# Designing a minibinder against SirA

A phenylalanine near the end of a helix marks this site on SirA, the sporulation inhibitor of replication from Bacillus. Around it, aromatic and aliphatic side chains mix with charged ones. All structures and effects described here were computed, and none was confirmed by experiment.

Target: MRIYQIHLIVDEFASHFFGRERVIFHLFKEFEESFGEFKQTLEKQIRFITKPIQKLKINHDLVHSLQNNQYFYKNDGVFYLDMNQQSFAQLEIQERSLVMTSWGNYEAETVFFEILRKMESTFLAIDRQRQRCAWLKPIKERKFV

Starting binder: DQEEVLEEMTKNELINLFLRLFYLLSGGEPSGEEEEYMEELREKAEKASPEQVRRLIREVWREFAEAS

Here is the predicted structure of the unmutated complex.
């Protein structure tokens, strides 16, 4: 099972950190690993560098993009792609982030990622298991580190 | 939004945000001169009012916008 937290980064901050995603990742990692007042401090720092999710717009554009996909269904506000037990992904829209859970091969999650990257240029996905992050919209010719 | 977050922060949280932004502006690798300067800024911010620290944060943030 793979879990992604997807944040919308403020444009000014994102432009500065293309290719430096590790610096941003460490802030999110520190937040996840922290407790108490320090966690509240880090939460506010994250809120400062991120934007709230436009829930109605995201919901509408996801439905529009997926309406003819035979594997798509929506239940209790959660979006699903179930590819016959070979690939599965679910996407939940929260106030300040999207949460994707997936398993099997990468086909289902890739469908969600391709839709999302066309909607906003500064979506940053945090991969909790692999301890890394990536912009959903690829940066021209930058190498992965 | 960002102004709402700044209004919610305690003075200590404002100082930590200010220094984090400066550290990030240096690319996470501040020079010895930059580290010395950051310590001077911390000392000054500890004596400043919360609104003065908010002003410093807005100034650092403008540098991110100009660097983009």
């Amino acid at each position: 099972m793979r879990i992604y937290q997807i944040h919308l980064i403020v444009d000014e901050f994102a432009s500065h950190f293309f290719g430096r995603e590790r610096v941003i990742f460490h802030l999110f990692k520190e937040f996840e690993e922290s407790f108490g007042e320090f966690k509240q401090t880090l939460e506010k720092q994250i809120r400062f560098i991120t934007k709230p999710i436009q829930k109605l717009k995201i919901n509408h554009d996801l439905v529009h993009s997926l309406q003819n996909n035979q594997y798509f269904y929506k239940n209790d506000g959660v979006f699903y792609l179930d590819m016959n037990q070979q690939s599965f992904a679910q996407l939940e829209i929260q106030e300040r982030s999207l949460v994707m859970t997936s398993w099997g091969n990468y086909e289902a999650e890739t469908v969600f990622f391709e839709i999302l990257r066309k909607m906003e240029s500064t979506f940053l996905a945090i991969d909790r298991q692999r301890q890394r992050c990536a912009w959903l919209k690829p940066i021209k010719e930058r190498k992965f580190v | 939004d960002q102004e709402e977050v700044l209004e919610e922060m305690t003075k200590n949280e404002l100082i930590n945000l200010f220094l984090r932004l400066f550290y990030l502006l240096s690319g996470g690798e501040p020079s010895g001169e930059e580290e010395e300067y950051m310590e001077e800024l911390r000392e000054k911010a500890e004596k400043a009012s919360p609104e003065q620290v908010r002003r410093l944060i807005r100034e650092v943030w403008r540098e991110f916008a100009e660097a983009s």

The helical, 68-residue starting binder was the first reference, meaning the best design so far. Each trial mutated the reference and was compared with it. Mutations always refer to the binder.

## Trial 1: R20P, S68D

The thing to know about R20P with S68D is that it greatly weakened predicted binding, leaving no reliable pose. In helix 2, binder Arg20 had formed a salt bridge with target Glu30, hydrogen-bonded to Gln45 and lain against Leu27. Proline offers no such polar groups and disrupts helices. The binder's terminal Ser68 had only grazed the target.

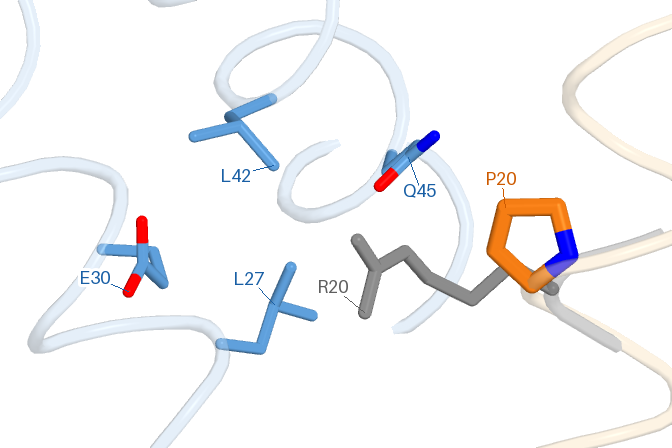
R20P near target Leu27, Glu30 and Gln45, with the old side chain gray, the new one orange and target residues blue. The close-ups each come from a single predicted structure, whose polar contacts are dashed; some don't hold up in repeat predictions, and the text doesn't count them.

## Trial 2: Q2Y, E13H

Once Q2Y and E13H were considered, expected binding fell far below the reference. No convincing complex emerged. Binder Gln2 had hydrogen-bonded to the backbone of target Phe48, while binder Glu13 had paired with target Lys44. Histidine lacks the negative charge for that pairing, though either mutation could have been responsible.

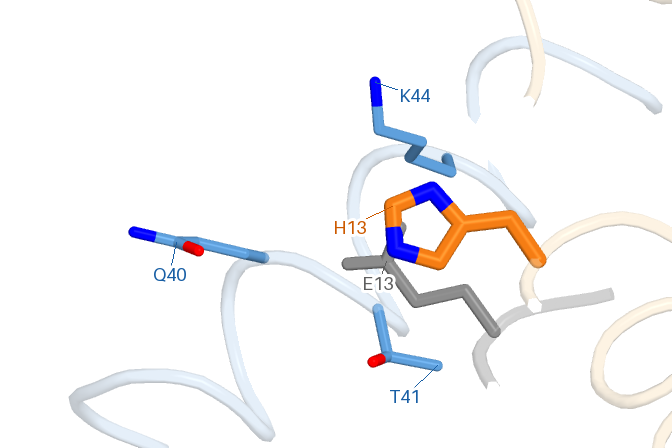
E13H beside target Gln40, Thr41 and Lys44.

## Trial 3: R20W, G27E, F64N

Following R20W, G27E and F64N, the target was predicted to be bound less well. Binder Trp20 reached target Val23, Leu27 and Ile49 but surrendered arginine's polar links. In helix 4, Asn64 gained a backbone hydrogen bond with target His16 while leaving target Phe13 and Phe17. The binder's loop residue Glu27 added one with target Arg20. These gains apparently did not cover the losses.

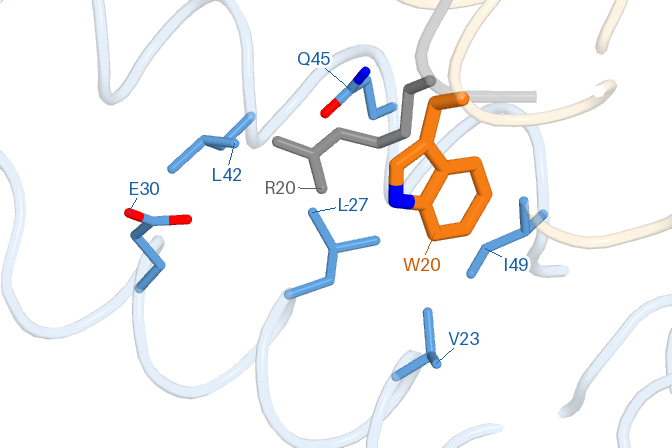
R20W among target Val23, Leu27, Glu30, Gln45 and Ile49.

## Trial 4: M9Q, E13D

Looking at M9Q with E13D, the computed verdict was strongly unfavorable, and the binder could not be placed with confidence. Its Met9 and Glu13 had both rested against target Lys44. Aspartate keeps the charge but shortens the reach, while glutamine makes a greasy contact polar. Either might have mattered.

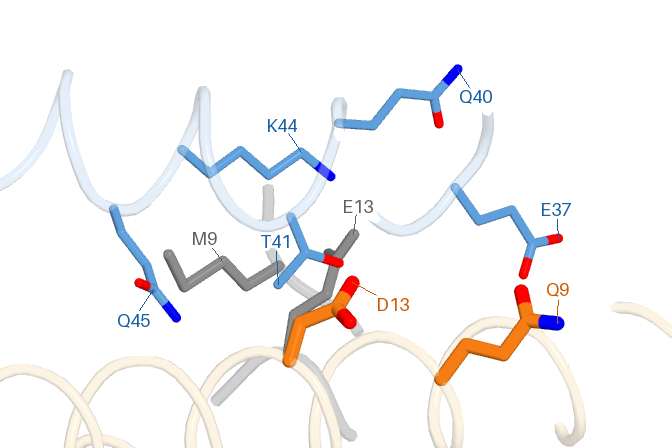
E13D and M9Q, laid onto the earlier pose, near target Thr41, Lys44 and Gln45.

## Trial 5: M9V, E13S, L17D

Together, M9V, E13S and L17D sharply weakened the modelled interaction. The pose was too uncertain to read. The first two shortened side chains facing target Lys44, and the third put a charge where binder Leu17 had met target Gln45 and Phe48. Burying a carboxylate beside an aromatic ring is generally costly.

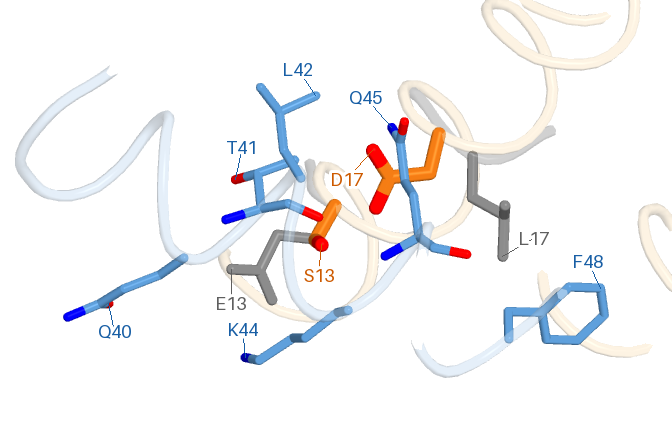
L17D and E13S, laid onto the earlier pose, near target Lys44, Gln45 and Phe48.

## Trial 6: E8Q, I57L, W61F

With E8Q, I57L and W61F, binding was expected to decrease. Binder Gln8 replaced a salt bridge to target Arg47 with a neutral hydrogen bond, and Leu57 lost steady contact with target Phe48. Phe61 kept tryptophan's partners, target Val10, Glu12, Phe13 and Phe48, so the first two mutations were the more visible suspects.

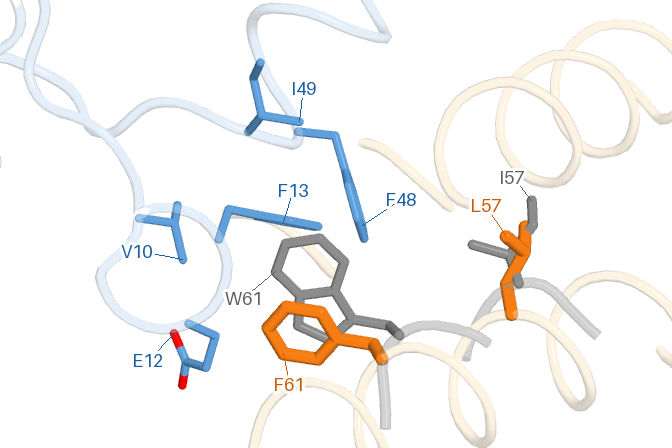
W61F and I57L near target Val10, Glu12, Phe13 and Phe48.

## Trial 7: R20F, W61V

Following R20F and W61V, predicted binding was about level with the reference, which stayed in place. Binder Phe20 exchanged polar links for hydrophobic contact with target Val23 and Leu27. The smaller Val61 still touched target Phe13 and Phe48. Neither original side chain seemed indispensable, although opposing effects may have cancelled.

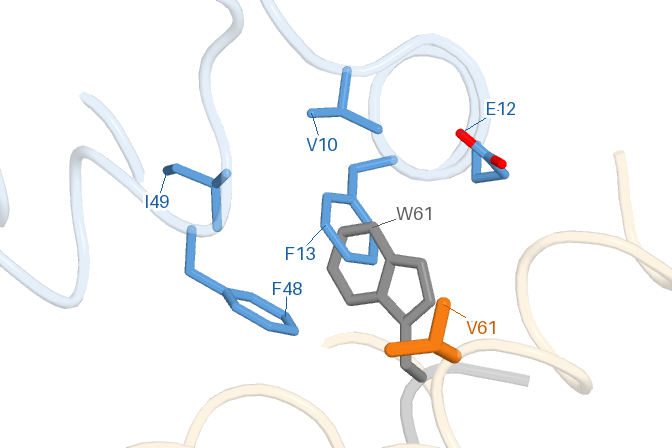
W61V near target Val10, Glu12, Phe13 and Phe48.

## Trial 8: N12E, L24M, W61H

For N12E, L24M and W61H, the predicted verdict was favorable, and the variant became the reference. Binder position 12 made no steady contact before or after. Met24 lay against target Phe17 and Val23, while binder Leu21 picked up target Phe13. His61 touched target Glu12 and Phe13, fewer partners than tryptophan had. A polar ring may suit that partly acidic spot, but the contacts did not clearly explain the gain.

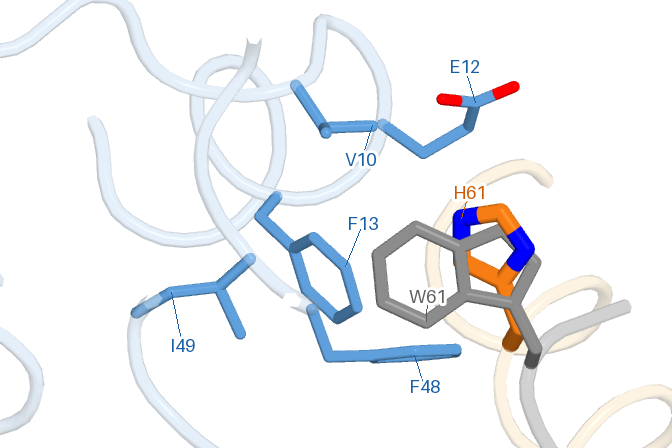
W61H near target Val10, Glu12, Phe13 and Phe48.

## Trial 9: L17F, F64I

The thing to know about L17F with F64I is that it strengthened predicted binding, so both were carried into a new reference. Binder Phe17 kept leucine's partners, target Gln45 and Phe48, plausibly covering them more fully. Ile64 left target Phe17 but retained Glu12, Phe13 and His16, adding a backbone hydrogen bond with the histidine. Binder Gln2 also gained a hydrogen bond to target Glu12. The credit belonged to the pair.

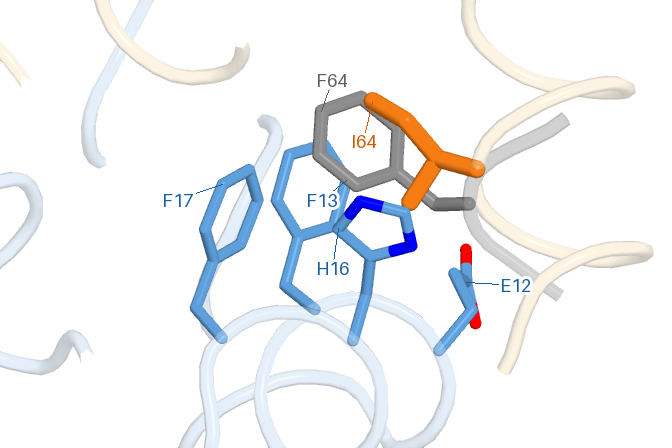
F64I beside target Glu12, Phe13, His16 and Phe17.

## Trial 10: E13K, I64L

Once E13K and I64L were introduced, expected binding dropped steeply. Binder Lys13 found a salt bridge with target Glu37 but lost the one with Lys44, now a like-charged neighbor. Leu64 regained target Phe17 while giving up Glu12 and the backbone bond with His16. A new salt bridge did not guarantee a better interface.

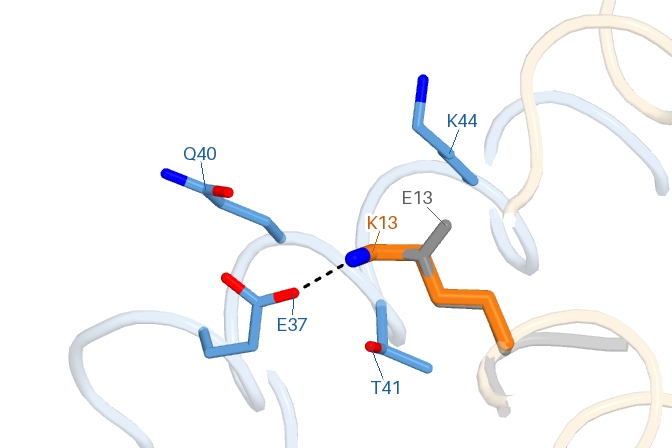
E13K near target Glu37, Gln40, Thr41 and Lys44.

## Trial 11: R20T, M24S, L25I

Following R20T, M24S and L25I, the target was predicted to be held less tightly. Binder Thr20 lost the bridge to target Glu30 and scarcely reached Gln45. Ser24 hydrogen-bonded to target His16 but left Phe13 and Val23, and Ile25 only brushed His16. Helix 2 probably covered too little of this hydrophobic patch.

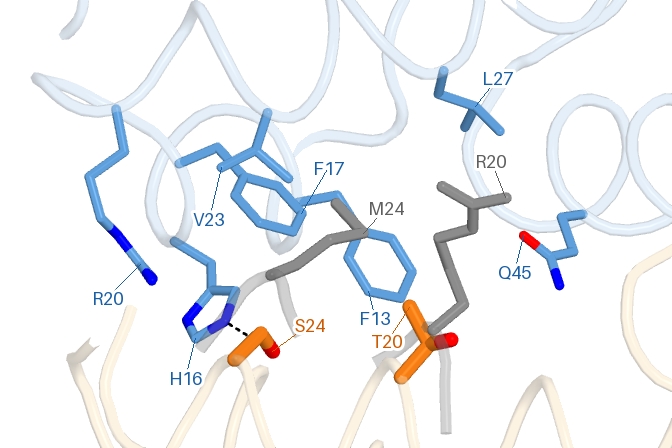
M24S and R20T near target Phe13, His16, Phe17, Val23 and Gln45.

## Trial 12: E13L, N16Q, F17W

Looking at E13L, N16Q and F17W, the modelled verdict was very unfavorable, with no trustworthy binding arrangement. Leucine removed the charge facing target Lys44. Glutamine lengthened binder Asn16, by now hydrogen-bonded to target Gln45, and tryptophan may have crowded target Phe48.

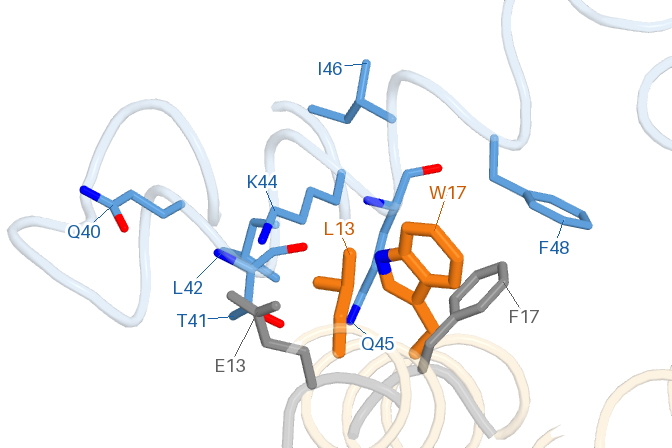
F17W and E13L, laid onto the earlier pose, near target Lys44, Gln45 and Phe48.

## Trial 13: F17H, H61N, S68H

The combination of F17H, H61N and S68H weakened the predicted interaction. Binder His17 kept the same neighbors with a more polar ring. In the reference, His61 had hydrogen-bonded to target Glu12 and touched Phe13 and Phe48, whereas Asn61 retained only Phe48. His68 lost serine's contacts with target Ser15 and His16. The loosened grip at the binder's C-terminal end may have contributed.

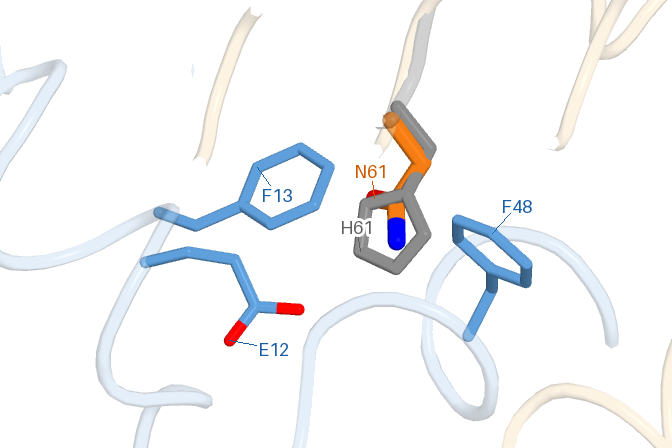
H61N near target Glu12, Phe13 and Phe48.

## Trial 14: F17Q, S68Y

With F17Q and S68Y, binding was expected to fall far below the reference. Binder Gln17 still touched target Gln45 and Phe48, and Tyr68 added target Glu12 to serine's partners. Elsewhere, binder Met9 and Asn16 lost target Gln45. Keeping the same neighbors probably mattered less than keeping a hydrophobic face at position 17.

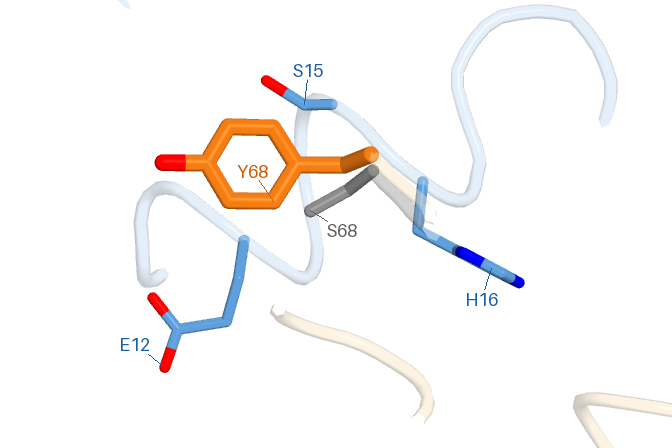
S68Y beside target Glu12, Ser15 and His16.

## Trial 15: E8D, F17D, L25E

Following E8D, F17D and L25E, predicted binding was much poorer, and no dependable pose remained. Binder Phe17 had covered target Phe48, and binder Leu25 had met target His16 and Phe17. Charging both hydrophobic positions was a plausible cause, although the acid facing target Arg47 was shortened too.

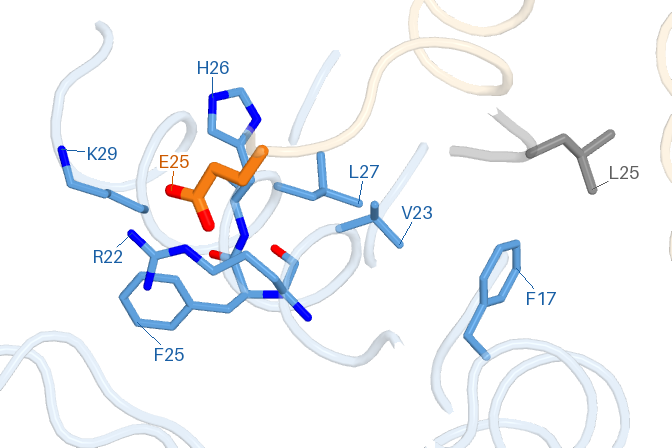
L25E, laid onto the earlier pose, with target Phe17, Val23, His26 and Leu27.

## Trial 16: E8D, I64F

For E8D with I64F, the computed verdict was unfavorable. Binder Asp8 preserved both the salt bridge to target Arg47 and the backbone bond with Lys44. Restoring Phe64 recovered target Phe17 but lost Glu12 and the backbone bond with His16, much as leucine had. This suggested that isoleucine's shape fitted better, without excluding a cost from E8D.

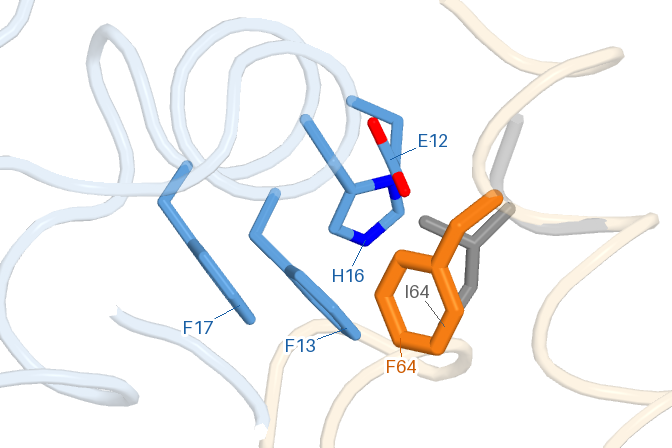
I64F beside target Glu12, Phe13, His16 and Phe17.

## Trial 17: E8Q, L21H, S68D

The thing to know about E8Q, L21H and S68D is that they severely weakened predicted binding. The binder's placement became uncertain. Gln8 removed the charge facing target Arg47, His21 made a contact with target Phe13 more polar, and Asp68 brought an acid near target Glu12. Their effects could not be separated.

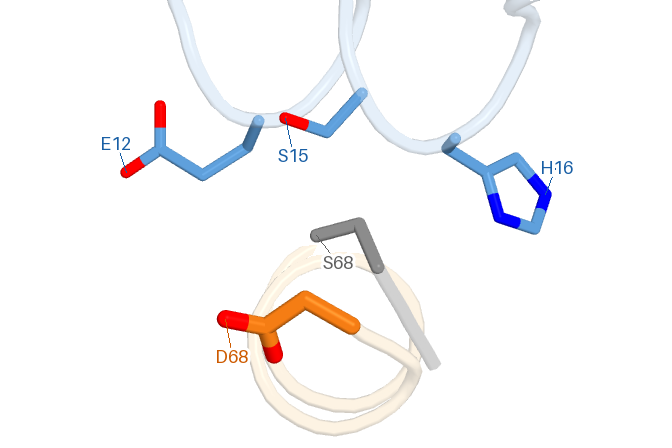
S68D near target Glu12, Ser15 and His16.

## What the target wants

The best design came from trial 9 and carried N12E, L17F, L24M, W61H and F64I. Its modelled interface was confident, and its predicted binding was far better than that of the starting binder.

Final binder: DQEEVLEEMTKEELINFFLRLFYMLSGGEPSGEEEEYMEELREKAEKASPEQVRRLIREVHREIAEAS

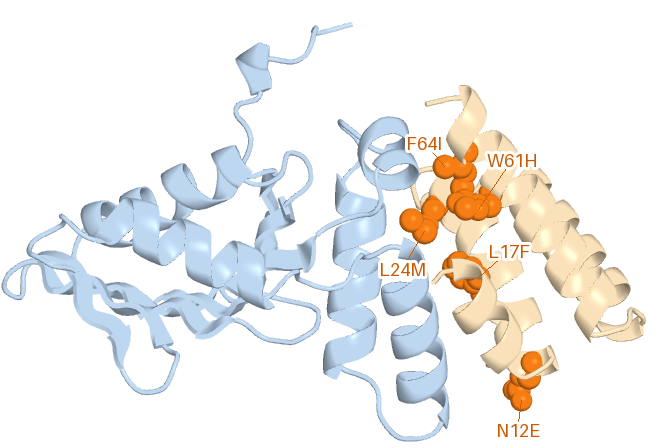
The final complex, with the target pale blue, the binder pale orange and side chains that differ from the start as orange spheres.

Because mutations came in groups, preferences at single positions remain inferences. The predictions favored hydrophobic cover for two regions. Binder Val5, Leu6 and Phe17 met target Phe48, while binder Leu21, Met24, Leu25 and Ile64 covered the patch around target Phe13, His16, Phe17 and Val23.

Around these, the predictions favored matched polar partners: binder Glu13 for target Lys44, Glu8 for Arg47, Asn16 for Gln45, and Gln2 and His61 for Glu12. Binder Arg20 paired with target Glu30, although phenylalanine there was tolerated in one combination.

They argued against replacing binder Glu13, since every variant that did so fared far worse. Also disfavored were polar or charged residues at binder positions 17, 21 and 25, serine at 24, proline at 20, and trading Ile64 for leucine or phenylalanine.